# A nanobody against a Malaciobacter DUF4168 protein

A tyrosine on a helix is the landmark of this site, with an aspartate and a lysine close by and a methionine one turn away. It belongs to the target, a DUF4168 domain-containing protein from Malaciobacter, of which the sequence here may be a single domain. The binder is a nanobody of 122 residues.

Target sequence: MLRIFFSIIAFCTLLSANQNTKLENAQVSNKEIKNFANASVKLNTLKVSIQNKMDKKYKKTEQPLSSKEVESYNQEFMNKAKVVIQDNNLTIQKYNSLSQLFKNDNNFKARVQSLLLKK

Starting nanobody: QVQLQESGGGLVQAGGSLRLSCAASGSISSLSYMGWYRQAPGKEREFVATIFGDGSTKYADSVKGRFTISRDNAKNTVYLQMNSLKPEDTAVYYCAVIQFLFGSGRGAEEYWGQGTQVTVSS

In silico complex, binder last:
Amino acid sequence: MLRIFFSIIAFCTLLSANQNTKLENAQVSNKEIKNFANASVKLNTLKVSIQNKMDKKYKKTEQPLSSKEVESYNQEFMNKAKVVIQDNNLTIQKYNSLSQLFKNDNNFKARVQSLLLKK
Amino acid sequence: QVQLQESGGGLVQAGGSLRLSCAASGSISSLSYMGWYRQAPGKEREFVATIFGDGSTKYADSVKGRFTISRDNAKNTVYLQMNSLKPEDTAVYYCAVIQFLFGSGRGAEEYWGQGTQVTVSS
Repeated sequence: MLRIFFSIIAFCTLLSANQNTKLENAQVSNKEIKNFANASVKLNTLKVSIQNKMDKKYKKTEQPLSSKEVESYNQEFMNKAKVVIQDNNLTIQKYNSLSQLFKNDNNFKARVQSLLLKK
Repeated sequence: QVQLQESGGGLVQAGGSLRLSCAASGSISSLSYMGWYRQAPGKEREFVATIFGDGSTKYADSVKGRFTISRDNAKNTVYLQMNSLKPEDTAVYYCAVIQFLFGSGRGAEEYWGQGTQVTVSS
């Protein structure tokens, strides 16, 4: 459970490489944490879905997937991830800022994990 | 960051067997592919076998029925059992891990071992 959630957060910090505003734990409401957590769970589901497509393709080809094919699957993830994040009432920039905070602030990380465990 | 150490190569008579091992250090995600490639003198590196996160496997046609890839998750190690070896199996064998990082720029990182020589004499 904690490993899966950590993986979700780590992967999504690169969706929009620039212009993320530094965010402090105290500036984040519990509603924003809920939206962030819900988006992160759905992004993990999306990641697994894309991985399953890649596995299926690779199992049918004569050769391993090329760098271009992997980049294409990564682009599909990024395009669909934008929709998931927006559906959870977050901008991409805000999601990325929350992801960075999760990586860099142990108190915020514990706060998010506490919310997920109470469910 | 993953580092790979291969072992088990050597000289063997045609019809013989060898078992290659590849120990991985560092953290490997459940979404990674682990596998074996080989390169014979004067030839391009070619695919041999892959094991997927779900434990299913894929083999090059030239090794099907003779080679078996397997994984020990507790030891973070992948194996290649090579039976019924032929002179055309002579090559440097490389272990590889492809770790998928969706959301990153390229979506994946590749890690390669140093290679281990397998020589099959006739």

The structures and every effect on binding come from a prediction model's assessment of the interface, not from measurement. Residues are numbered sequentially along each chain, without an antibody numbering scheme. Each trial makes one change to the binder and is compared with the parent sequence, meaning the best design up to that point.

## CDR3 and CDR2 on the helical face

Trial 1 is F100N, in CDR3, where the phenylalanine rests against target Q51, M54 and V70. Predicted binding is reduced, and the model cannot place the variant reliably. A small polar amide is probably a poor substitute for a ring on the greasy methionine and valine.

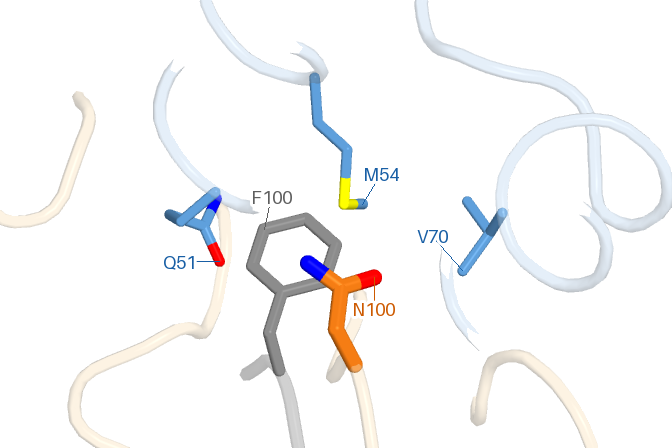
F100N with target Q51, M54 and V70; in the close-ups the old side chain is gray, the new one orange and the target's residues blue. Here and below, any dashes link polar atoms that lie close in one sampled model; the discussion ignores those that don't recur across predictions.

Trial 2, F102L, changes the other CDR3 phenylalanine, which lies among target K47, I50, M54, Y73, N74 and F77. The modelled interface deteriorates, leaving no dependable pose. Leucine is still hydrophobic, so the likely shortfall is in size and in the flat face that suits a pocket with aromatic walls.

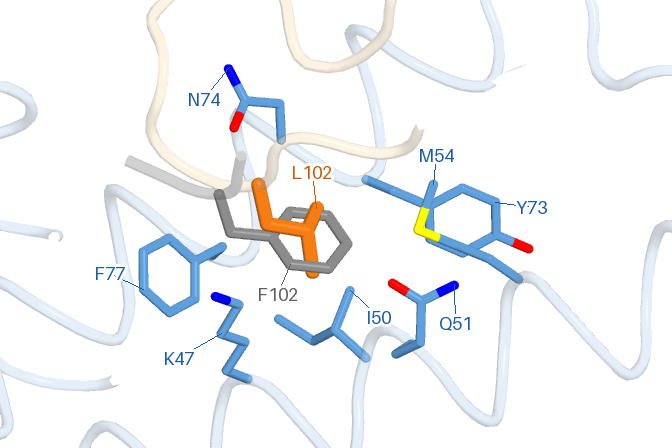
F102L with target K47, I50, Q51, M54, Y73, N74 and F77.

In CDR2, binder T50 both hydrogen-bonds to the landmark tyrosine, target Y58, and leans on it. Trial 3 makes it T50S, which is expected to hurt, and the docking becomes uncertain. Serine keeps the hydroxyl, so the missing methyl may matter for packing or for aiming that hydroxyl.

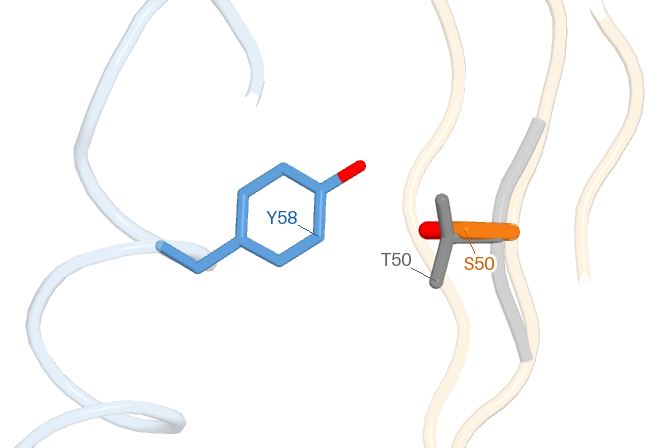
T50S laid onto the parent's pose, with target Y58.

Trial 4 is F52A, at a CDR2 ring that covers target D55, Y58 and K59. Predicted binding is reduced. With no trustworthy complex to inspect, I infer that a methyl group cannot reach across the tyrosine and the aliphatic stem of the lysine.

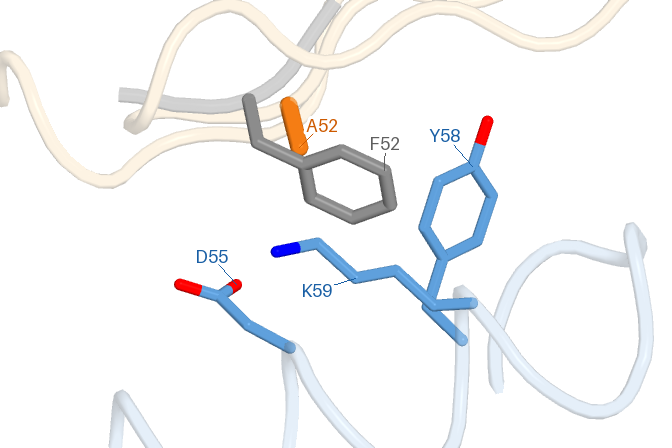
F52A with target D55, Y58 and K59.

## The CDR3 loop beside target N74 and V70

Binder S104 hydrogen-bonds through its backbone to target N74, and trial 5 changes it with S104G. The modelled interface deteriorates and the binder's position is left in doubt. Glycine could make the same bond, so the contacts do not explain this. Added flexibility in an already glycine-rich loop is one possibility.

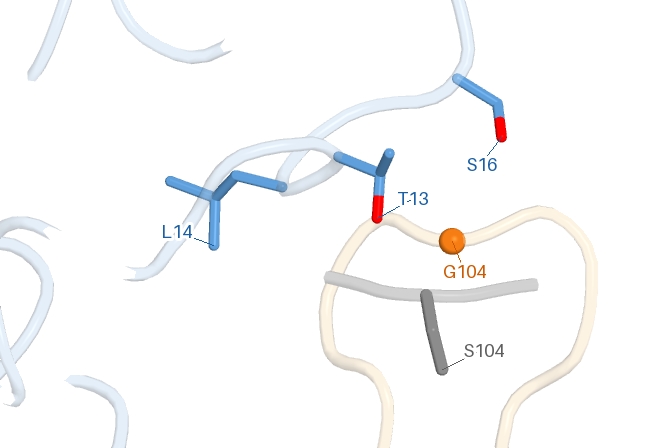
S104G with target T13, L14 and S16.

Trial 6, F100L, returns to the ring that meets target Q51, M54 and V70. This change is expected to hurt, and it yields no convincing pose. Taken with the asparagine result, it suggests that hydrophobicity alone is insufficient here and that the shape of the ring counts.

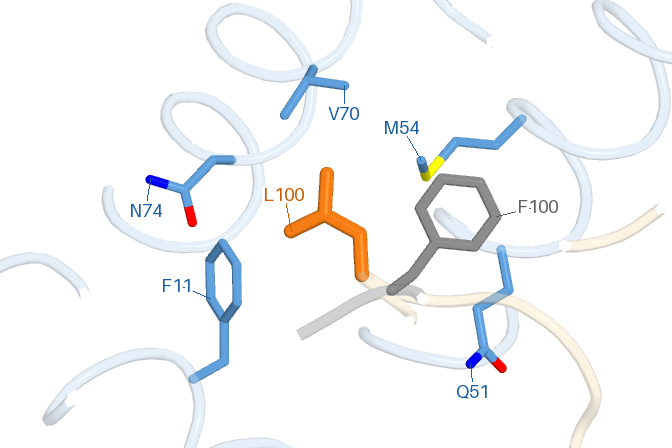
F100L with target F11, Q51, M54, V70 and N74.

Trial 7 is G103N, at another residue whose backbone bonds to target N74. Predicted binding is reduced, with no well-defined complex. The loop may need a backbone conformation that glycine adopts most easily, or may have no room for a side chain.

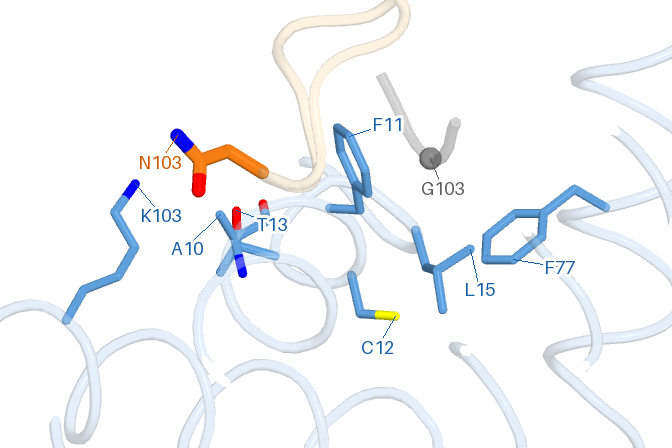
G103N laid onto the parent's pose, with target A10, F11, C12, T13, L15, F77 and K103.

## CDR1 and CDR3 around target Q51

Trial 8 is L31N, in CDR1. The leucine touches target K47 and Q51, and a backbone hydrogen bond links it to Q51. The modelled interface improves greatly, and this variant becomes the parent sequence.

Binder N31 hydrogen-bonds to target Q51 and stays in contact with it, but no longer reaches K47. An amide plausibly suits this polar patch better than a leucine does. The rest of the interface also adjusts: binder Y33 and F100 both gain contact with target L65, while binder F52 leaves target D55, F100 leaves Q51, and S104 loses its backbone bond to N74. The benefit may therefore come partly from how the whole binder sits.

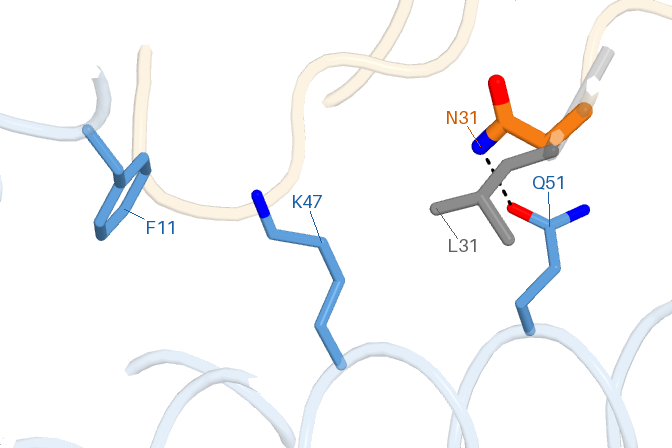
L31N with target F11, K47 and Q51.

In the new parent, binder F100 lies against target M54, L65 and V70. Trial 9 makes it F100W. Predicted binding is sharply reduced, and the model no longer settles on a pose. The indole is probably too bulky for this space, so the position seems to tolerate neither smaller nor larger side chains.

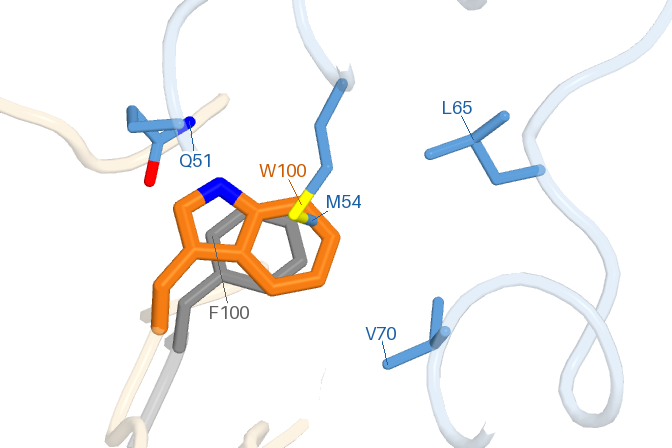
F100W with target Q51, M54, L65 and V70.

Trial 10 is F102M, where the ring now contacts target I50, Q51, M54, Y73, N74 and F77. The change is expected to hurt. Methionine keeps M54, N74 and F77 but misses I50, Q51 and Y73, and binder Y33 and F100 both come away from target L65. Binder K58 gains contact with target K59, and S104 recovers its bond to N74, without making up the difference. Like leucine, a slender methionine appears to underfill the pocket.

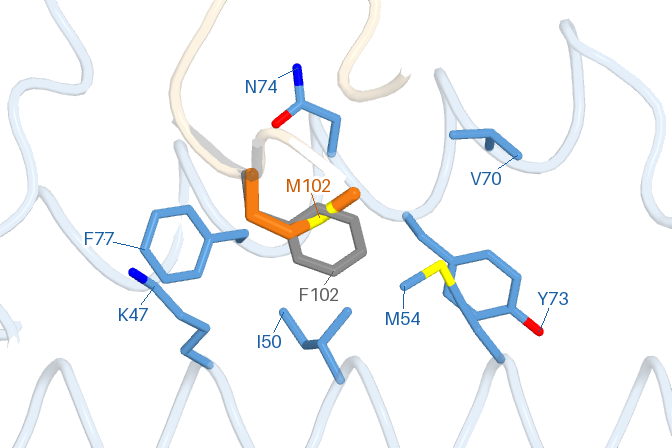
F102M with target K47, I50, M54, V70, Y73, N74 and F77.

## The neighbourhoods of target Y58 and N74

Trial 11 applies T50S to the parent carrying N31, in which the threonine's contact is a hydrogen bond to target Y58. The modelled interface deteriorates badly, and no reliable pose emerges. Since serine could supply that bond, the contacts offer no explanation. In both backgrounds, the branched threonine may help hold the local structure in shape.

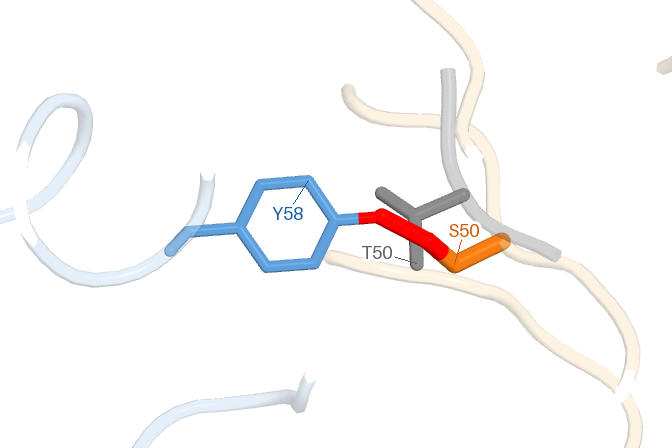
T50S with target Y58.

Trial 12 is Y33Q, in CDR1. This tyrosine hydrogen-bonds to target D55 while lying against D55, Y58 and L65. Predicted binding is greatly reduced, and the arrangement of the chains becomes uncertain. Glutamine can donate a hydrogen bond, but it presumably cannot replace a rigid ring that positions the donor and covers nonpolar surface at once.

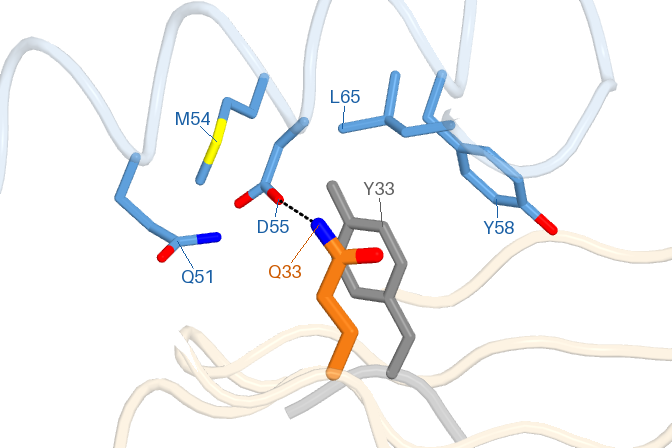
Y33Q with target Q51, M54, D55, Y58 and L65.

Binder G103 still makes its backbone bond to target N74 when trial 13 introduces G103L. This is expected to hurt a great deal, and the model finds no secure placement. A polar and a nonpolar replacement have now both fared worse, which points to a need for glycine's small size or backbone freedom.

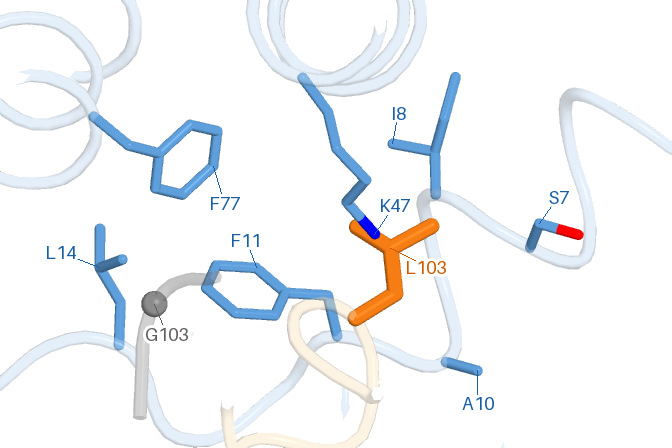
G103L laid onto the parent's pose, with target S7, I8, A10, F11, L14, K47 and F77.

Trial 14, F52G, removes the side chain that rests on target Y58 and K59. The modelled interface deteriorates severely, with no credible pose. As with alanine, the loss of the ring is the simplest reading, and glycine may also loosen CDR2.

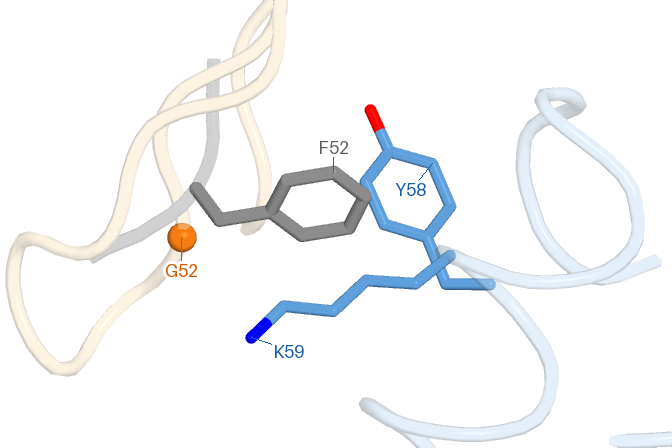
F52G with target Y58 and K59.

Trial 15 is S104F, at a serine that now only grazes target F11 and N74. Predicted binding is much reduced, and the complex is poorly defined. Such light contacts do not account for the result. Because glycine also did worse, serine may serve the shape of the loop, being small without being too flexible.

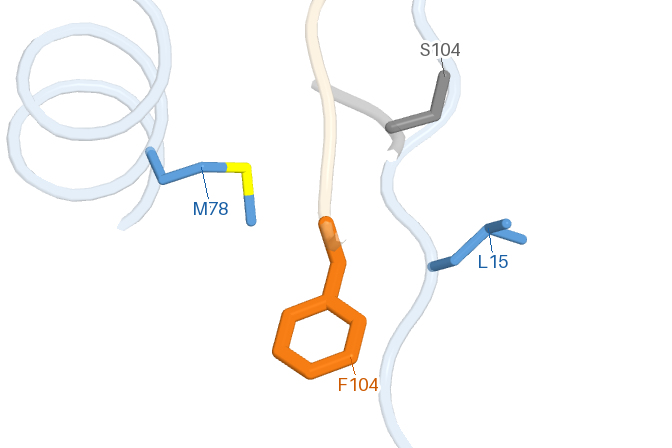
S104F with target L15 and M78.

## The surface around target M54

Trial 16 is F102W, at the ring surrounded by target I50, Q51, M54, Y73, N74 and F77. Predicted binding is greatly improved, and the change is carried forward with L31N in the parent sequence.

Tryptophan keeps all those neighbours, extends to target K47 and V70, and adds a hydrogen bond to Q51. Binder Y33 also gains contact with target M54, and binder F100 touches Q51 again. The indole seems to fill a broad pocket that leucine and methionine leave partly empty, while offering an NH to its polar rim.

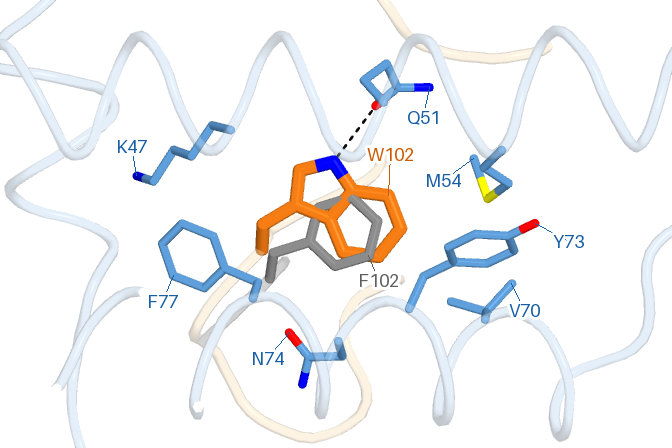
F102W with target K47, Q51, M54, V70, Y73, N74 and F77.

Trial 17 is F100Y, where the phenylalanine now touches target Q51, M54, L65 and V70. The modelled interface deteriorates markedly, so the parent sequence stays. Tyrosine holds on to Q51, M54 and V70 but loses L65. Binder Y33 comes off target M54 and L65, and the salt bridge from binder D54 to target K59 breaks. Binder Y37 and T50 gain hydrogen bonds to target Y58, with T50 also leaning on it, yet these do not compensate. The added hydroxyl probably fits poorly in this snug, largely nonpolar space and shifts the binder.

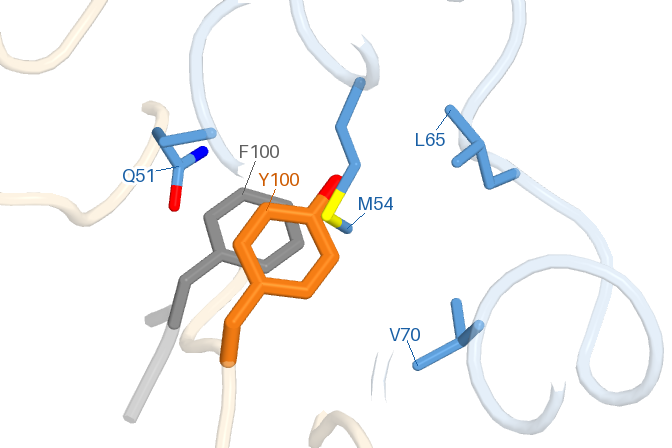
F100Y with target Q51, M54, L65 and V70.

## What the target wants from a binder

The best design is L31N+F102W. Its predicted binding is greatly improved over the start, and its interface is modelled with confidence.

Final nanobody: QVQLQESGGGLVQAGGSLRLSCAASGSISSNSYMGWYRQAPGKEREFVATIFGDGSTKYADSVKGRFTISRDNAKNTVYLQMNSLKPEDTAVYYCAVIQFLWGSGRGAEEYWGQGTQVTVSS

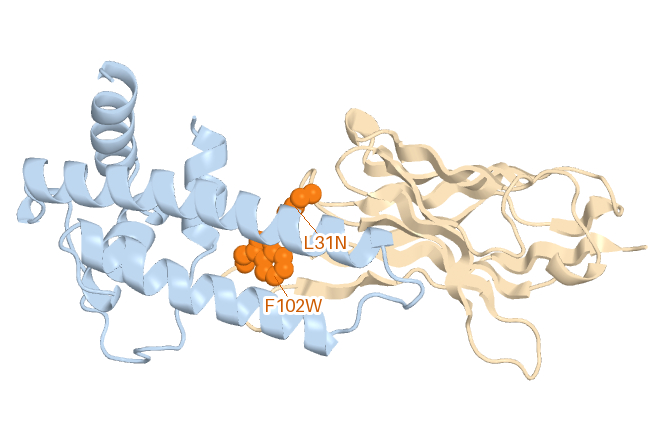
The whole final complex, with the target pale blue, the binder pale orange and the side chains that differ from the start as orange spheres.

The predictions favor aromatic side chains matched individually to their surroundings. Binder position 102 does best with tryptophan, which spans the pocket formed by target I50, M54, Y73 and F77 and bonds to Q51. Position 100, against target M54, L65 and V70, prefers phenylalanine to asparagine, leucine, tryptophan and tyrosine. Binder Y33 and F52 supply the rings around target Y58, with Y33 also bonding to target D55.

At the polar edges, the predictions favor asparagine over leucine at binder position 31, facing target Q51. The final model also pairs binder D54 and S56 with target K59, binder K58 with the backbone of target Y58 and T61, and binder R106 with target E71, although no trial tests these binder residues.

The backbones of binder G103 and G105 bond to target N74, and the predictions favor keeping G103 and S104 in that loop. They also favor threonine over serine at binder position 50, even though it makes no notable contact in the final model. The changes to avoid are trimming the interface rings, enlarging F100 or giving it a hydroxyl, and adding bulk at positions 103 and 104.